Client: The site on this YbjN domain-containing protein is mostly strands, with greasy and aromatic side chains scattered among charged ones. How does a helical minibinder cover the first kind without stranding the second?

Target sequence: MSPLNIGTGGETISAGTETFEASHVDVIETVIASLDQGGNAMVSRDADGYLWKFTYGSVTVYVQLTGIGNEDTLTVWSPLLKLPVANQTALMQELLAMNCGETFEACYGISNQEVLVLASRILADINPGEISRLMTIVATIADEMDDVLQEKYPAS

Starting binder: DRARRELERRLREEDLTPEEKEEIRESFEEFYAQWVENPEEFDDSSDFEAIFTLLLRLLRRRRQ

Predicted complex (target, then binder):
Amino acid sequence: MSPLNIGTGGETISAGTETFEASHVDVIETVIASLDQGGNAMVSRDADGYLWKFTYGSVTVYVQLTGIGNEDTLTVWSPLLKLPVANQTALMQELLAMNCGETFEACYGISNQEVLVLASRILADINPGEISRLMTIVATIADEMDDVLQEKYPAS
Amino acid sequence: DRARRELERRLREEDLTPEEKEEIRESFEEFYAQWVENPEEFDDSSDFEAIFTLLLRLLRRRRQ
Repeated sequence: MSPLNIGTGGETISAGTETFEASHVDVIETVIASLDQGGNAMVSRDADGYLWKFTYGSVTVYVQLTGIGNEDTLTVWSPLLKLPVANQTALMQELLAMNCGETFEACYGISNQEVLVLASRILADINPGEISRLMTIVATIADEMDDVLQEKYPAS
Repeated sequence: DRARRELERRLREEDLTPEEKEEIRESFEEFYAQWVENPEEFDDSSDFEAIFTLLLRLLRRRRQ
């Protein structure tokens, strides 16, 4: 095709200000295809919510959309270890310290007795590169740190 | 079955109306059915938490 058509014959170019309007869902699935190393799954109920999971190195990464509108939220996270662990005070201090300079757009957190790394963005004005970056940062931090934290803070 | 018992436990811990709890139950069954039909089976508490967290967020959005 001519240089003005990128990809399939039905849509537009990505050069400069050209319009290529992949849905957020399409972008997420493209990023998952590039990152997944062991298998992935997805559930949805029309435009009422989406949840994916995929495998990156040693971890499972989850991706959630509350919908496809501007007020909806993309959330990406990966569980790292389950509580309780020995020396929880030291673990909590280390997680808080790492949040101050080692997690970029992501952070460590706790939900339902589980330490996780997560990032979240509203969909308004998000672009495909930002989606890819959020997913990649969470996956990369999780894969690098899951064994480190689990070895340092064994289950009790 | 295990997932359904955990769902009821978590619903008791949330400040939700009976109508809101029933909505989450119905949505959970729908997502659970889809997840089991995918290549990977529903396997542990992380998968449960992912679904439950989504359903709570969807409820909040709809109650706007």

Consultant: It has to match both shape and polarity. Every structure and binding outcome here is computed, not measured. Each mutant is compared with the baseline, the best design so far.

Client: Take binder substitutions E to W at position 30 and F to Y at position 31. In helix 2, E30 grazes target R45, and F31 rests on S44 and R45.

Consultant: The pair is predicted to be neutral, so the baseline stays. W30 and Y31 hydrogen-bond to the backbone of target S44 and G49, respectively, without apparent benefit.

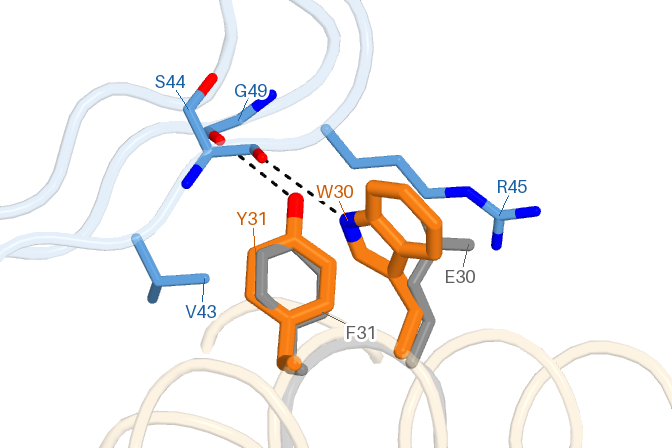
E to W at position 30 and F to Y at position 31, with old side chains gray, new ones orange, and target V43, S44, R45 and G49 blue. The close-ups each come from a single predicted structure, whose polar contacts are dashed; the description keeps to bonds found in a majority of the models.

Client: What about E to Y at position 23 and L to W at position 54? E23 has no lasting contact, and L54, in helix 3, touches target Q64.

Consultant: Predicted affinity increases, and this becomes the baseline. Y23 lies against target R45 and hydrogen-bonds to D46. W54 spreads across target V43 to R45, G49 to L51 and Q64, with backbone hydrogen bonds at Y50 and L65. The indole plausibly fills space that leucine leaves open, though either substitution could contribute.

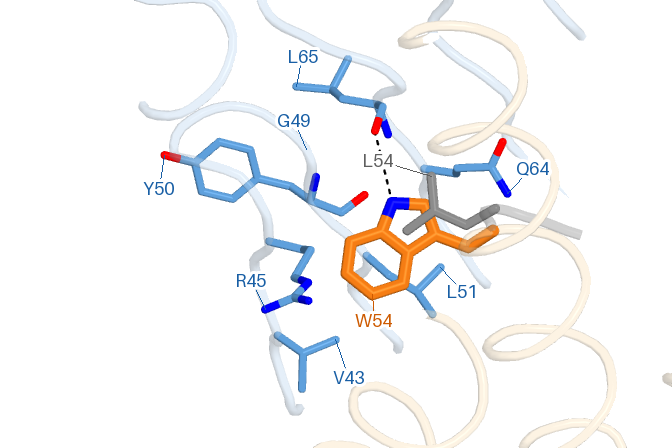
L to W at position 54, with target V43, R45, G49, Y50, L51, Q64 and L65.

Client: And A to E at position 50 with R to W at position 61? A50 sits against target Y62 and W77, while R61 contacts T66 and forms a salt bridge with D72.

Consultant: This mutant ranks far lower, with no reliable binding pose. Pushing a carboxylate against aromatic rings and removing a salt bridge could both be costly.

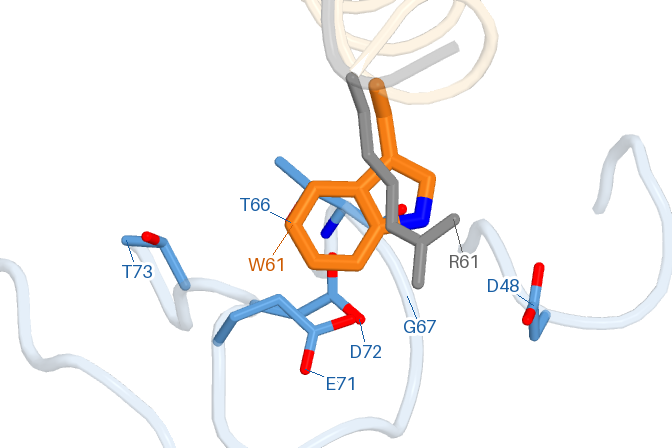
R to W at position 61, overlaid on the earlier design's pose, near target T66, E71 and D72.

Client: Consider W to L at position 35 and W to R at position 54. W35 covers a target patch including L51, W52, K53 and Y62, and W54 spans the strands around Y50.

Consultant: Predicted affinity decreases sharply, and the binder's placement is uncertain. Losing both broad rings probably removes much of the packing.

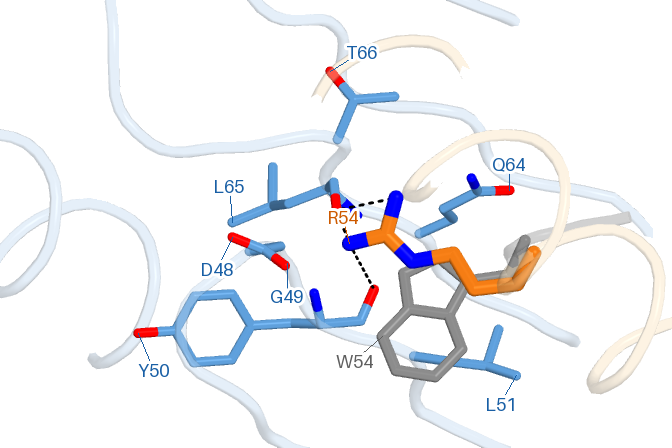
W to R at position 54, near target G49, Y50, L51 and Q64.

Client: How about Q to W at position 34 and R to K at position 61? Q34 touches target V43, and R61 pairs with D72.

Consultant: The ranking hardly moves, and neither is kept. W34 only brushes target I6, while K61 forms salt bridges with D48 and D72. Lysine seems able to stand in for arginine beside these acidic loops.

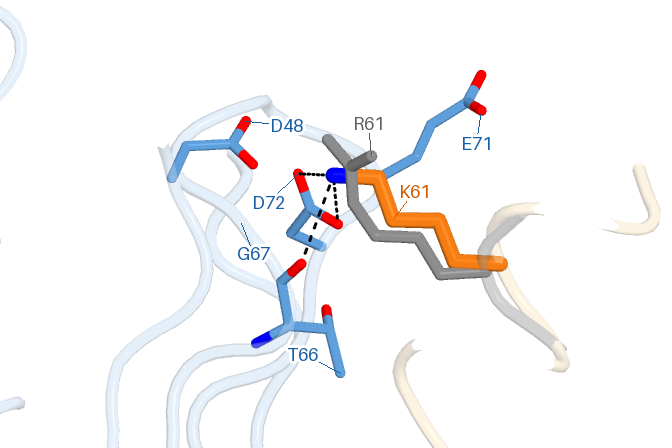
R to K at position 61, near target D48, T66 and D72.

Client: From those same contacts, what about Q to L at position 34 and R to Y at position 61?

Consultant: They are predicted to weaken binding greatly. L34 scarcely reaches target M42, and Y61 skims T66 and E71 with no salt bridge. Given the lysine result, lost charge is a likely cause, although L34 may share the blame.

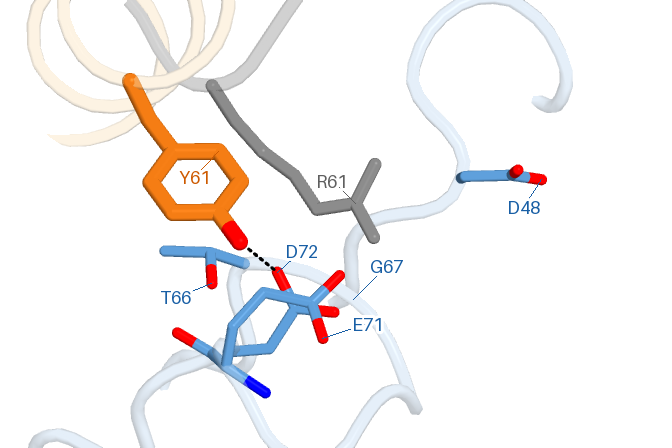
R to Y at position 61, near target T66, E71 and D72.

Client: Take W to R at position 54 and R to G at position 57. W54 lies across the strands, and R57 hydrogen-bonds to target Q64 and T75.

Consultant: The mutant is predicted to bind much more weakly. R54 gains a salt bridge with target D46 but leaves V43 to R45, and G57 holds no stable contact. An ion pair apparently cannot offset those losses, and glycine may also loosen the helix.

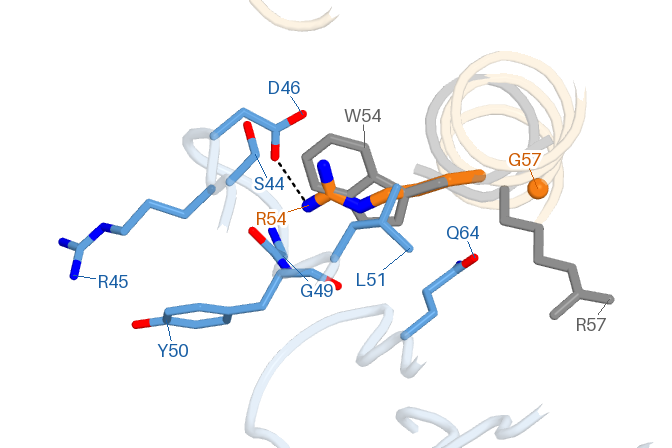
W to R at position 54 and R to G at position 57, near target D46, Y50, L51 and Q64.

Client: What of F to W at position 31 and S to A at position 46? F31 now touches target V43 and R45, while S46 meets Y62 and hydrogen-bonds to E114.

Consultant: It ranks lower. W31 adds contact with target S44, and A46 still meets Y62 but cannot bond to E114. That missing bond may outweigh the extra packing.

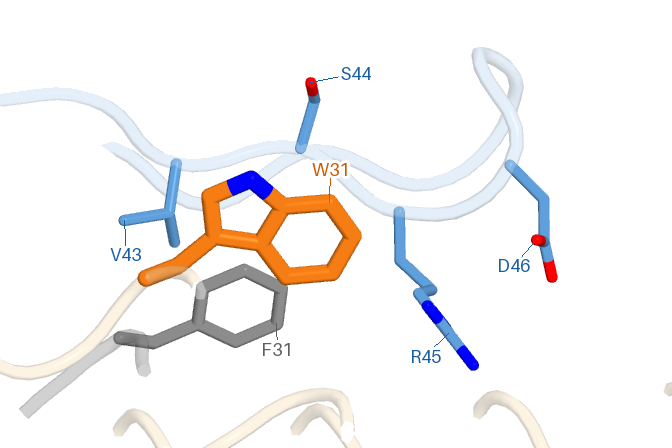
F to W at position 31, near target V43, S44 and R45.

Client: And from those same residues, F to Q at position 31 with S to Q at position 46?

Consultant: This pair is predicted to be beneficial and joins the baseline. Q31 hydrogen-bonds to target S44, as binder W35 now does too. Q46 keeps the bond to target E114 and the Y62 contact, and also reaches P79. Amides probably suit these polar partners, though their separate contributions are unknown.

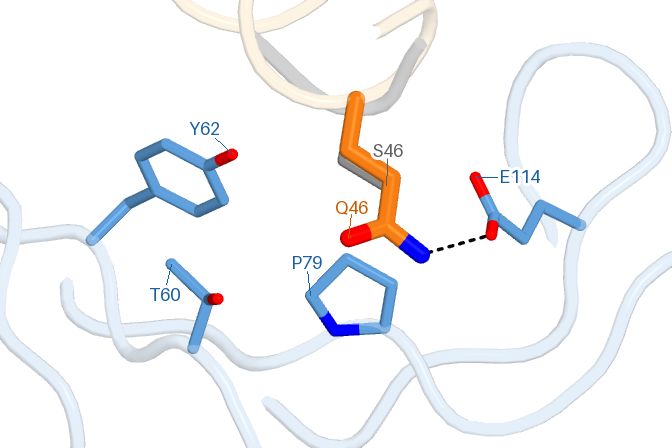
S to Q at position 46, near target Y62, P79 and E114.

Client: Consider R to W at position 10 and W to F at position 54. R10, in helix 1, grazes target N112, and W54 packs broadly and bonds to the backbone of Y50 and L65.

Consultant: The predicted loss of affinity is large. W10 settles against target N112, but F54 loses S44, R45 and the backbone bonds. Phenylalanine is smaller and lacks the indole NH, so aromatic character alone may not suffice.

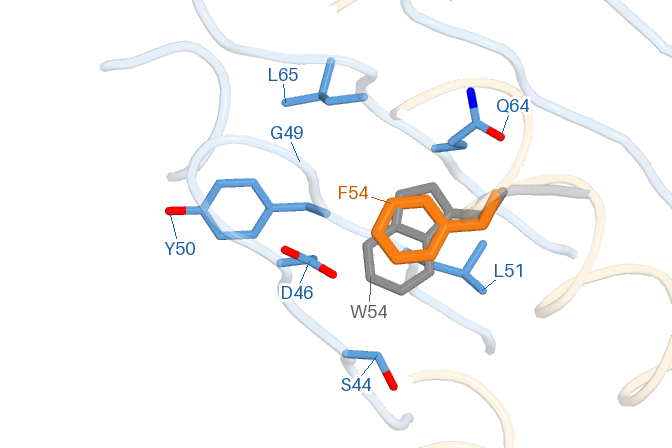
W to F at position 54, near target S44, Y50, L51 and L65.

Client: What about W to Y at position 35 and R to Y at position 57? W35 covers target M42, S44, L51 to K53 and Y62, and R57 bonds to Q64 and T75.

Consultant: Together they are predicted to be strongly deleterious. Y35 retains only target M42, and Y57 rests on T66 without arginine's hydrogen bonds. Uncovering the patch around target L51 likely contributes.

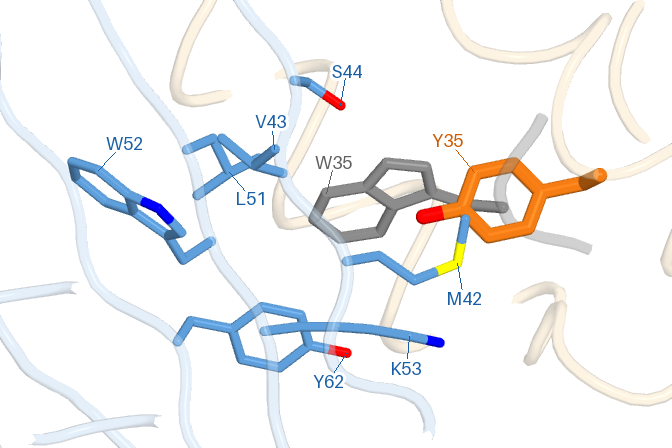
W to Y at position 35, near target M42, L51, W52, K53 and Y62.

Client: In the binder's loop, take E to N at position 41 and D to P at position 44. Neither original residue stays in touch with the target.

Consultant: Predicted affinity is essentially unchanged, so the baseline stands. N41 hydrogen-bonds to target N40 and K53, while P44 stays clear. Such peripheral bonds may merely replace bonds to water.

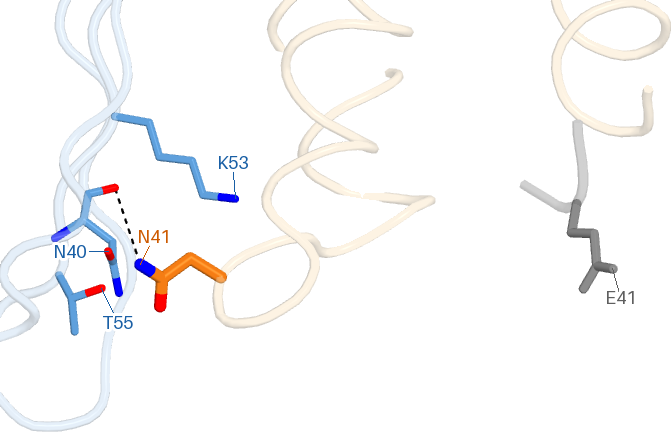
E to N at position 41, with the old binder overlaid on the new pose, near target N40 and K53.

Client: And E to D at position 49 with L to P at position 58? E49 hydrogen-bonds to target N112, and L58 lies against D46 and T66.

Consultant: The mutant ranks much lower. D49 loses that bond and sits near the like charge of target E114, while P58 hardly reaches Q64. Proline probably distorts helix 3, and repulsion may add to the cost.

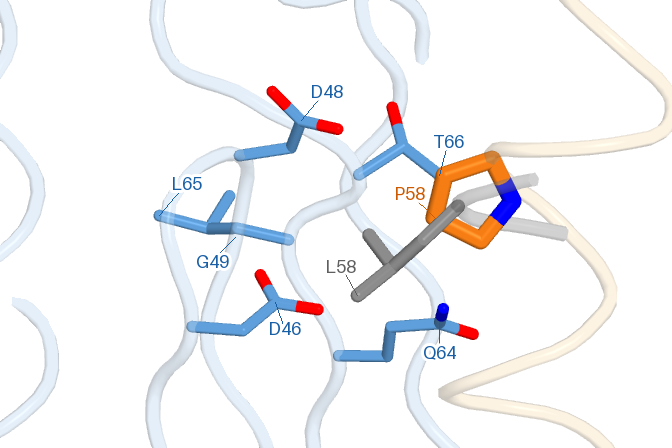
L to P at position 58, near target D46, Q64 and T66.

Client: Consider A to V at position 50 and W to F at position 54. A50 faces target Y62 and W77, beside the strands that W54 covers.

Consultant: Predicted affinity decreases steeply, and no dependable pose emerges. Valine may crowd the rings, but F54 also appears in another much lower-ranked mutant, so valine's role is unclear.

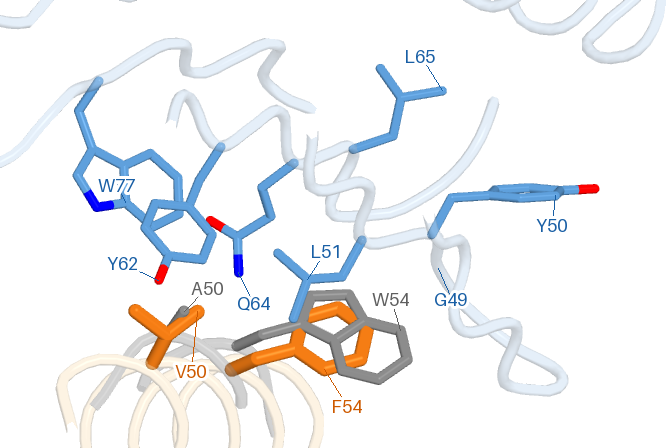
A to V at position 50 and W to F at position 54, near target Y50, L51, Y62 and W77.

Client: How about I to V at position 51 and R to S at position 57? Binder I51 touches target L51, and R57 bonds to Q64 and T75.

Consultant: The effect is predicted to be neutral, and neither is adopted. V51 just grazes target L51, and S57 keeps a hydrogen bond to Q64. Unlike glycine or tyrosine, serine preserves that bond, which may matter more than the charge.

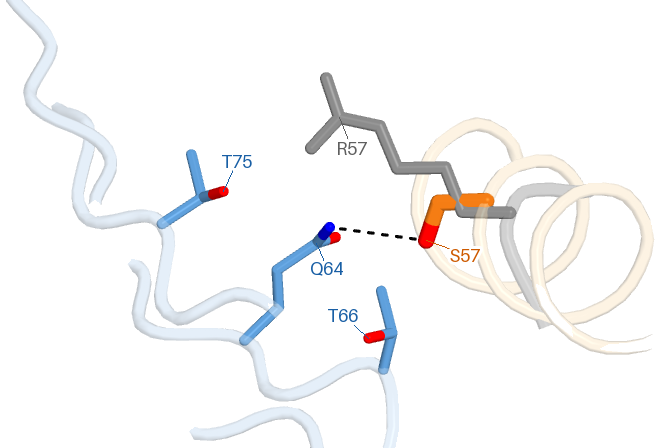
R to S at position 57, near target Q64, T66 and T75.

Client: What of W to F at position 35 and E to K at position 49? W35 packs broadly and bonds to target S44, and E49 bonds to N112.

Consultant: This one is predicted to bind more weakly. F35 keeps most of the patch but loses target S44. K49 forms a salt bridge with target E114, while binder Q31 and Q46 lose their bonds to S44 and E114. The new ion pair may simply displace an existing interaction.

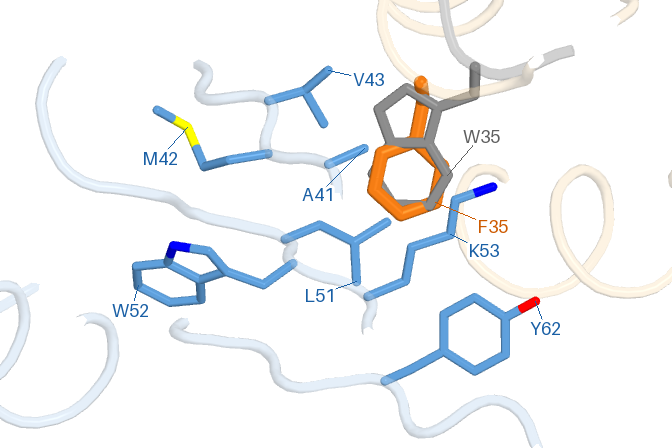
W to F at position 35, near target M42, L51, W52, K53 and Y62.

Client: Which design ranks highest overall?

Consultant: The one carrying Y23, Q31, Q46 and W54. It ranks far higher than the start, with a confidently predicted interface.

Final binder: DRARRELERRLREEDLTPEEKEYIRESFEEQYAQWVENPEEFDDSQDFEAIFTWLLRLLRRRRQ

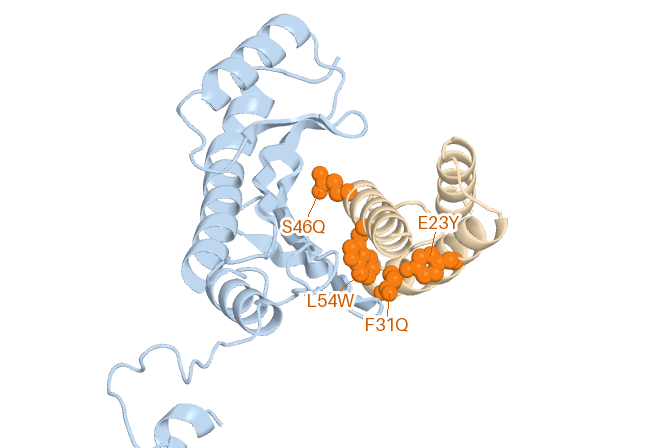
The final complex, with the target pale blue, the binder pale orange and side chains that differ from the start as orange spheres.

Client: So what does this target want from a binder?

Consultant: The predictions favor tryptophans at binder positions 35 and 54, covering the strands around target L51, and probably a small residue at 50, against Y62 and W77. Around that core they favor hydrogen-bonding side chains: Y23 for target D46, Q31 for S44, Q46 for E114, and arginine or serine at 57 for Q64. Position 61 appears to need a positive charge for target D72. Binder D47 pairs with target K53 and Y62, but is never varied.

They disfavor replacing either tryptophan, enlarging position 50, placing an aromatic at 61, or putting proline or glycine in helix 3. Because the substitutions come in pairs, each of these single-position preferences remains an inference.